A proline in a helix lies at the heart of this site on the target, a DUF7793 domain-containing protein from Brumimicrobium. Leucines, methionines and phenylalanines surround it, making a largely hydrophobic surface for the binder, a nanobody. All the structures and binding changes described here are a computational model's predictions, and none has been measured.

Target sequence: MKNKVEFDSPVAHIIKDERGFFLFTLKDTTSVYDLEETRQQFDFFINNSNGKPYKVLMDATGSFTFPTEEAFEYFFEHNKEVNKTAIVVTSLPMQLLMGHMLKHERTTNTKLFKSRDEAVEWLTSSLL

Starting nanobody: QVQLVESGGGLVQPGGSLRLSCAASRSLFDFLVVGWYRQAPGKERESVASHNSGGTTAYADSVKGRFTISRDNAKNTVYLQMNSLKPEDTAVYYCTTFPRETRRWSWGQGTQVTVSS

The predicted pose of the binder on its target:
């Protein structure tokens, strides 16, 4: 039995996957995905990455939950370029919403995928 | 709060057409995304068509070439033109929007579409 590093909130469940990324499952909830939630998520990533660049696979396939404006801004303000985030969405409205929002932020280290397998491939590629 | 009212559903024969309307209580320019979902009895909701403020549209593979999403900004109305309807298109169709300001999805009450001979 392995000890698990785990974050669990009304909004998200996050564990450290053996493949070297955080597996972030976004819950479909009426709880607000606010700034305090986002700060706690980032603290979790930093405290469990041993000072190294980290990778996040966000599985948002079952959720319509979306962060508040402040939480969204905090993410892009604190998401260092060396860290990768793959976001998996399958619903068309969420794909179009996230595509628009990410294009507006001009990010290169956060990317959308329609399948978990493609997201894992991108996160685990040789370029860290 | 955004109010959404769907209309235009009904009973139609296979191969027929229907045009669904979704009247919004606010300007469509307030929305980053507008879209249509459907839910058949005993099945999970599935997204059908969507349009974002950047001009991108997307369709489910099962409806590509048959359904068209559009909008009339002057009437604050989103449309779903459904052609070549099949029995498997039978469902309750829901309009959804994502307002820029509230950042919370709004849903209509739905309109029934039944495709049967």
């Amino acid at each position: 039995m392995k000890n698990k590093v785990e974050f669990d909130s009304p909004v998200a469940h996050i564990i450290k996957d053996e493949r070297g990324f955080f597996l972030f499952t976004l819950k479909d909830t009426t709880s607000v995905y606010d700034l305090e939630e986002t700060r706690q998520q980032f603290d979790f990533f930093i405290n469990n990455s041993n000072g190294k660049p980290y990778k996040v696979l966000m599985d948002a396939t079952g959720s319509f939950t979306f962060p508040t404006e402040e939480a969204f801004e905090y993410f892009f303000e604190h998401n260092k370029e060396v860290n990768k985030t793959a976001i998996v969405v399958t619903s068309l409205p969420m794909q179009l919403l996230m595509g628009h929002m990410l294009k507006h932020e001009r990010t290169t280290n956060t990317k959308l995928f329609k399948s978990r397998d493609e997201a894992v491939e991108w996160l685990t590629s040789s370029l860290l | 709060q955004v109010q959404l009212v769907e209309s235009g559903g009904g009973l139609v024969q296979p191969g027929g057409s229907l045009r669904l309307s979704c009247a919004a209580s606010r300007s469509l320019f307030d929305f980053l995304v507008v879209g249509w979902y459907r839910q058949a009895p005993g099945k999970e909701r599935e997204s059908v068509a969507s349009h974002n403020s950047g001009g991108t549209t997307a369709y489910a593979d099962s409806v590509k070439g048959r359904f068209t999403i559009s909008r009339d900004n002057a009437k604050n109305t989103v449309y779903l033109q459904m052609n070549s309807l099949k029995p498997e298109d039978t469902a309750v169709y829901y309009c959804t929007t994502f307002p820029r300001e509230t950042r919370r999805w709004s849903w209509g009450q739905g309109t029934q579409v039944t495709v049967s001979s």

Numbering runs sequentially along each chain and follows no antibody scheme. The proline is target Pro93, and the nanobody gathers Val33, Tyr37, Ser47, Ser50 and Trp105 around it. Each trial mutates the best nanobody so far, the incumbent, and is compared with it.

## Trial 1: position 103

We begin in CDR3 with arginine 103 to tyrosine. The arginine lies against target Thr68 and Glu69. By the model, the variant is more likely to bind, and it becomes the incumbent. Tyrosine keeps those contacts and adds target Phe66 and Met101, so its ring probably helps by covering hydrophobic surface that arginine misses.

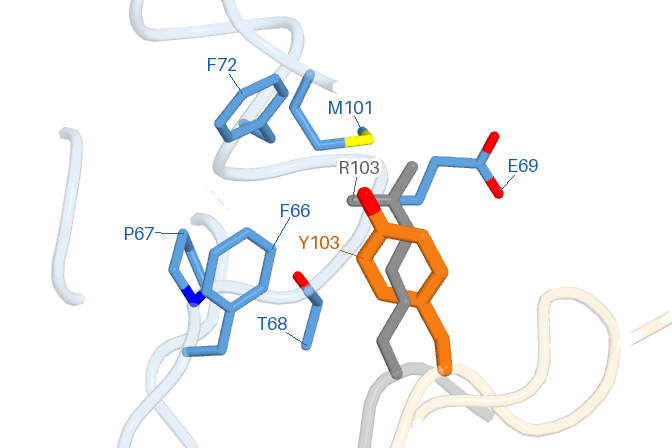
Arginine 103 to tyrosine, with the old side chain gray, the new one orange, and target residues, including Phe66, Glu69 and Met101, blue. Throughout, dashed lines are the polar contacts of just the one model drawn; the discussion ignores those that don't recur across predictions.

## Trial 2: positions 52 and 58

In CDR2, asparagine 52 to threonine comes with alanine 58 to glycine. Both original residues touch target Leu96, and the asparagine hydrogen-bonds to its backbone. The model finds this pair far less likely to bind. Thr52 still touches Leu96 but lacks the bond, Gly58 only grazes the target, and binder Tyr37 loses its hydrogen bond to target Ser91. Either mutation could be responsible.

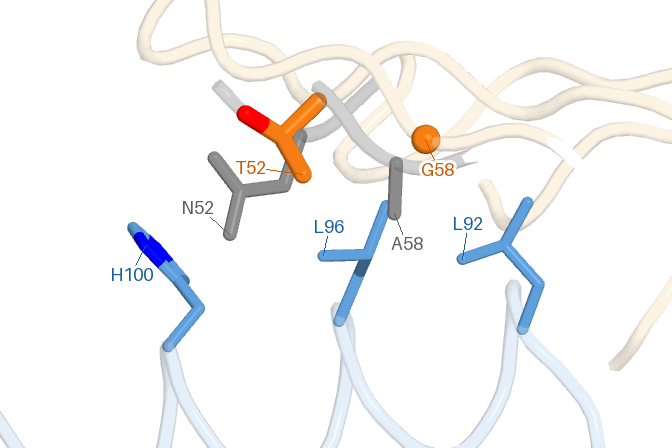
Asparagine 52 to threonine and alanine 58 to glycine, beside target Leu92, Leu96 and His100.

## Trial 3: position 103

Tyrosine 103 to leucine replaces the ring that meets target Phe66, Thr68, Glu69 and Met101. Binding is predicted to be less likely, so tyrosine stays. Leucine reaches only Glu69, suggesting that this patch needs the ring's length and breadth as well as hydrophobicity.

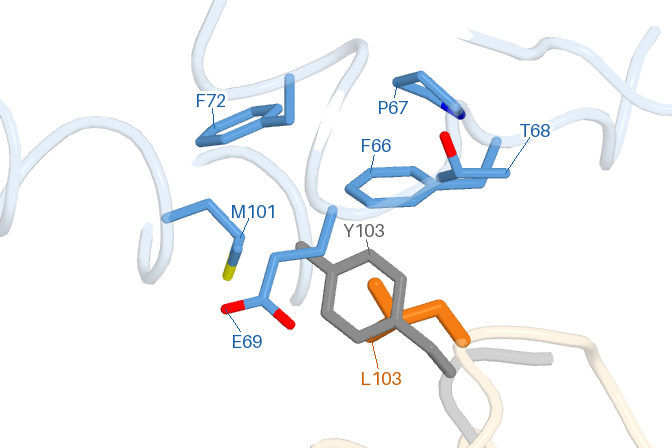
Tyrosine 103 to leucine, near target Phe66, Thr68, Glu69 and Met101.

## Trial 4: position 50

Serine 50 to threonine adds a methyl group where CDR2 meets target Leu92, Pro93 and Leu96. This design is less likely to bind, by the model. Thr50 gives up Leu92, and binder Tyr37 and Ser47 lose touch with target Ser91. The extra branch may nudge this closely fitted region out of place.

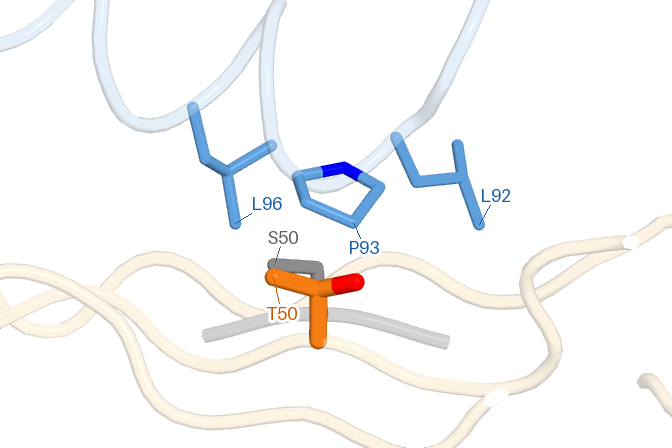
Serine 50 to threonine, with target Leu92, Pro93 and Leu96.

## Trial 5: positions 54 and 105

Here glycine 54 to tyrosine accompanies tryptophan 105 to valine. The glycine just brushes target His100, while the tryptophan rests against target Phe64, Pro93, Met94 and Leu97 and hydrogen-bonds to the Phe64 backbone. The model rates binding far less likely and cannot place the nanobody with confidence. Losing the broad indole ring is a plausible cause, though new bulk at 54 may contribute.

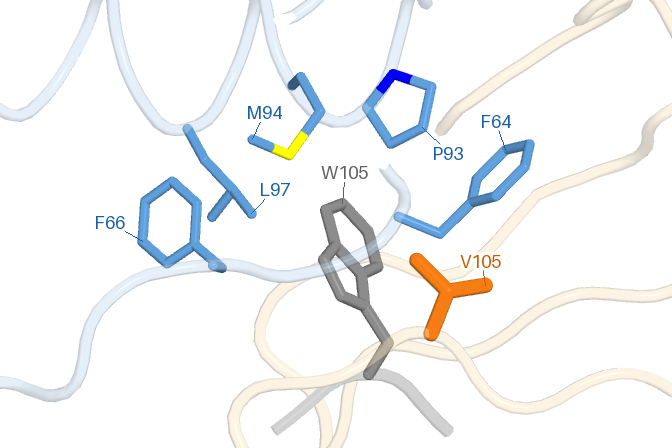
Tryptophan 105 to valine, among target Phe64, Pro93, Met94 and Leu97.

## Trial 6: positions 32 and 98

Leucine 32 to glutamate in CDR1 is paired with phenylalanine 98 to leucine in CDR3. Both original side chains touch target Leu97, and the phenylalanine also meets target Phe66. In the prediction, the variant is far less likely to bind, and no reliable complex emerges. A charge beside Leu97 could be costly, as could the missing ring, but the effects cannot be separated.

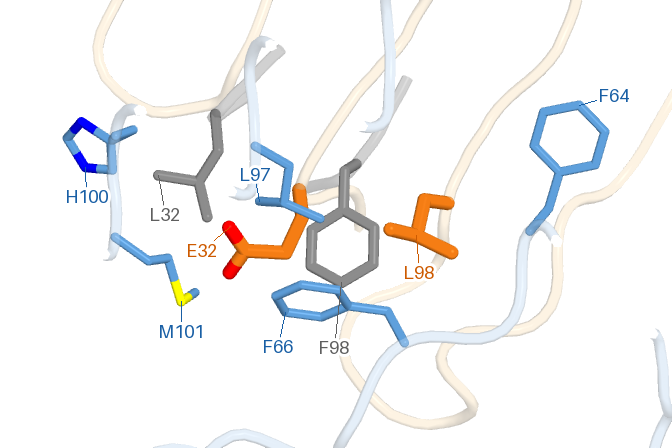
Leucine 32 to glutamate and phenylalanine 98 to leucine, near target Phe66, Leu97 and His100.

## Trial 7: position 105

Tryptophan 105 to leucine changes only the residue spanning target Phe64, Pro93, Met94 and Leu97. The model judges it less likely to bind. Leucine retains Phe64 and Pro93, with a backbone hydrogen bond to the former, but misses Met94 and Leu97. Binder Tyr37 also loses its bond to target Ser91. A new backbone hydrogen bond between binder Tyr103 and target Phe66 apparently cannot make up for these losses.

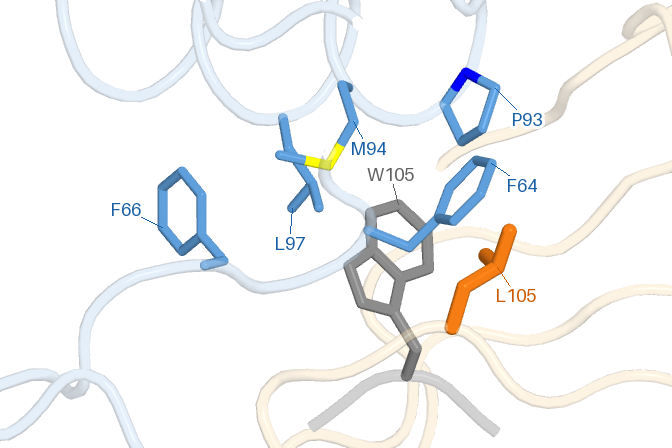
Tryptophan 105 to leucine, with target Phe64, Pro93, Met94 and Leu97.

## Trial 8: position 52

Asparagine 52 to leucine puts a similarly sized, nonpolar side chain where the binder hydrogen-bonds to the backbone of target Leu96. Binding becomes far less likely in the model, with no dependable placement. Since the threonine variant also lacks that bond, I infer that the amide matters here despite its hydrophobic surroundings.

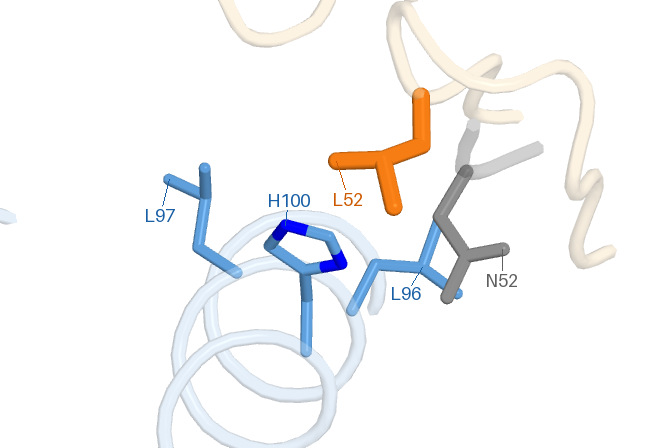
Asparagine 52 to leucine, beside target Leu96, Leu97 and His100.

## Trial 9: positions 53 and 105

This trial combines serine 53 to leucine with tryptophan 105 to tyrosine. The serine hydrogen-bonds to target His100, and the tryptophan bridges target Phe64 and the Pro93 helix. The combination is predicted to be far less likely to bind, and its position on the target is uncertain. Tyrosine may fill the tryptophan's space poorly, or leucine may fit badly beside the histidine.

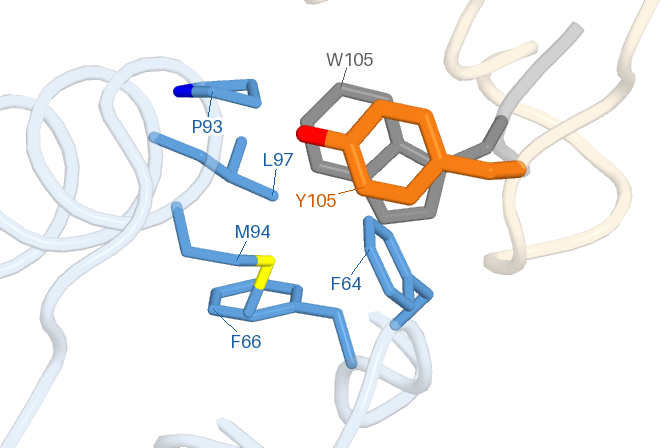
Tryptophan 105 to tyrosine, among target Phe64, Pro93, Met94 and Leu97.

## Trial 10: positions 98 and 103

Phenylalanine 98 to tyrosine comes with tyrosine 103 to lysine. Both original rings touch target Phe66, with Phe98 also meeting target Leu97 and Tyr103 meeting target Thr68, Glu69 and Met101. By the model, the result is less likely to bind. Tyr98 preserves its contacts, whereas Lys103 keeps only Glu69, now through a salt bridge. Binder Ser53 also loses its bond to target His100. The charge pair may be a poor trade for the ring's packing, though the hydroxyl at 98 could share the blame.

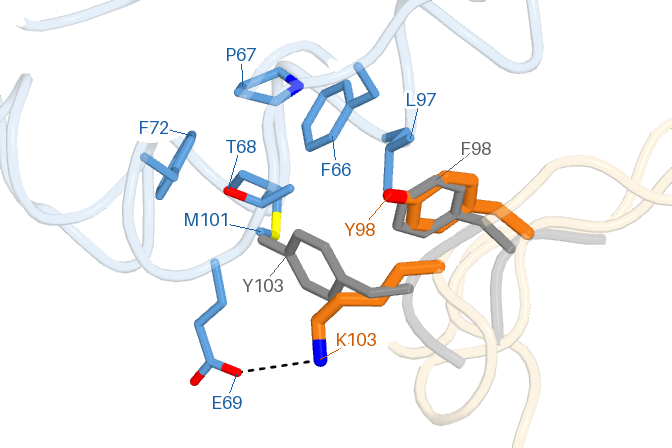
Phenylalanine 98 to tyrosine and tyrosine 103 to lysine, near target Phe66, Glu69, Leu97 and Met101.

## Trial 11: position 33

Valine 33 to isoleucine adds one carbon to a CDR1 residue seated against target Pro93 and Leu97. The model makes this variant far less likely to bind. Isoleucine gains target Leu96, but binder Tyr37 and Ser47 part from target Ser91, breaking the tyrosine's hydrogen bond. The larger side chain probably acts as a wedge.

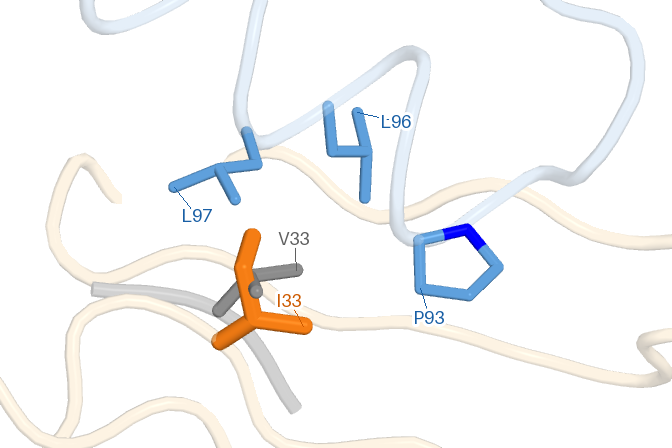
Valine 33 to isoleucine, with target Pro93, Leu96 and Leu97.

## Trial 12: position 33

Valine 33 to leucine lengthens the same side chain against target Pro93 and Leu97 and moves its branch outward. Again, predicted binding is far less likely. There is no trustworthy complex to inspect, but together with isoleucine this points to a limit on size.

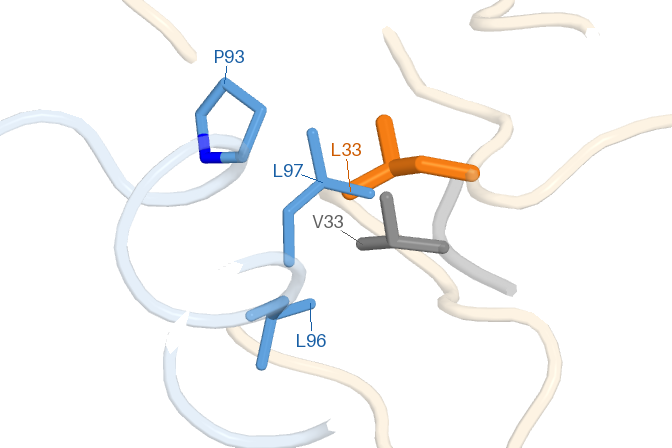
Valine 33 to leucine, beside target Pro93, Leu96 and Leu97.

## Trial 13: position 32

Leucine 32 to isoleucine shifts the branch of a side chain touching target Leu97. The model finds the variant more likely to bind, and Ile32 joins Tyr103 in the incumbent. Isoleucine keeps Leu97 and adds target His100, while binder Val33 gains target Leu96. This fit along the helix seems to outweigh the loss of binder Ser53's hydrogen bond to His100.

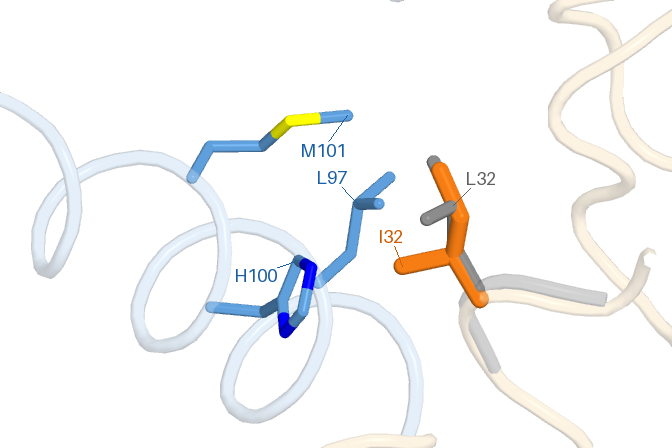
Leucine 32 to isoleucine, near target Leu97, His100 and Met101.

## Trial 14: position 33

Valine 33 to lysine brings a charge to a position now touching target Pro93, Leu96 and Leu97. This design is far less likely to bind according to the model, which settles on no convincing arrangement. Lysine is presumably both too long and too polar for the space.

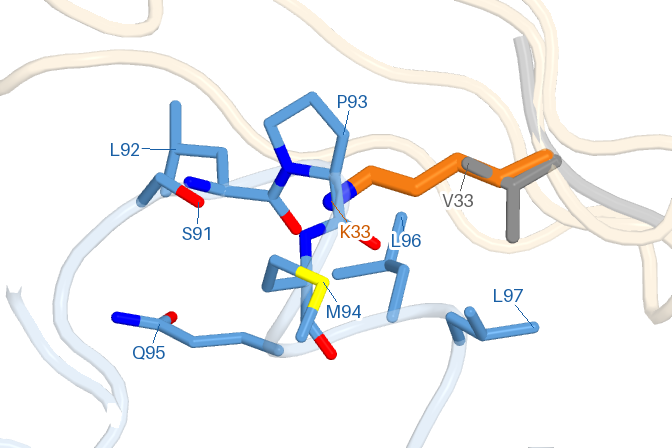
Valine 33 to lysine, laid onto the earlier design's pose, with target Pro93, Leu96 and Leu97.

## Trial 15: positions 29 and 51

Phenylalanine 29 to serine is paired with histidine 51 to tryptophan. The phenylalanine has no consistent contact with the target, and the histidine only skims target Leu96. Binding is more likely, by the model, and both mutations are kept. Ser29 makes no stable contact either and Trp51 remains marginal, so the contacts do not explain the gain.

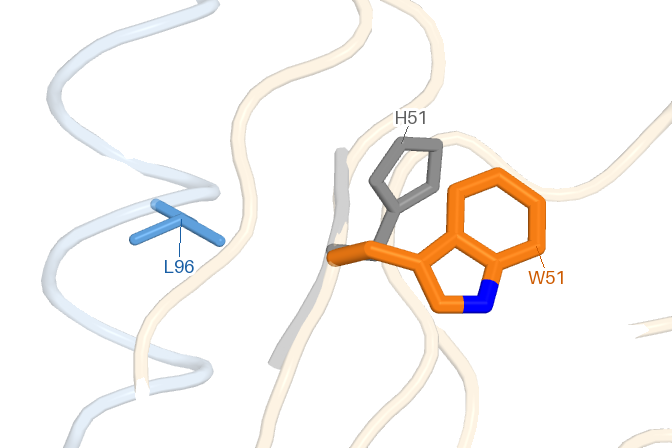
Histidine 51 to tryptophan, with target Leu96.

## What the target wants

The best design carries Ser29, Ile32, Trp51 and Tyr103. The model is confident of its interface and rates it far more likely to bind than the starting nanobody.

Final nanobody: QVQLVESGGGLVQPGGSLRLSCAASRSLSDFIVVGWYRQAPGKERESVASWNSGGTTAYADSVKGRFTISRDNAKNTVYLQMNSLKPEDTAVYYCTTFPRETYRWSWGQGTQVTVSS

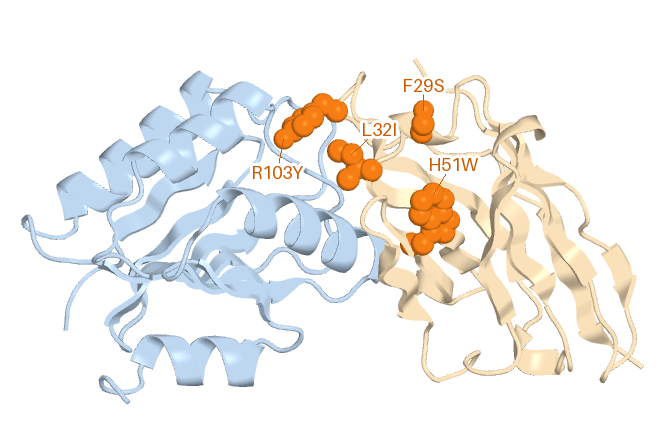
The final complex, with the target pale blue, the binder pale orange and side chains that differ from the start as orange spheres.

The predictions favor broad aromatic side chains in the binder's CDR3: Trp105 between target Phe64 and the helix, and Tyr103 across target Phe66 and Met101. Binder Phe98 shares this surface, though it is never changed alone. Against the helix, they favor isoleucine at binder position 32, a compact valine at 33 and a small serine at 50. The preferred designs also keep hydrogen bonds from binder Asn52 and Ser47 to the target's backbone, and from binder Tyr37 to target Ser91. Ser29 and Trp51 are favored as a pair, for reasons unknown.

The predictions argue against extra bulk at 33 or 50, a smaller residue at 105, replacing the amide at 52, and trading hydrophobic packing for charge.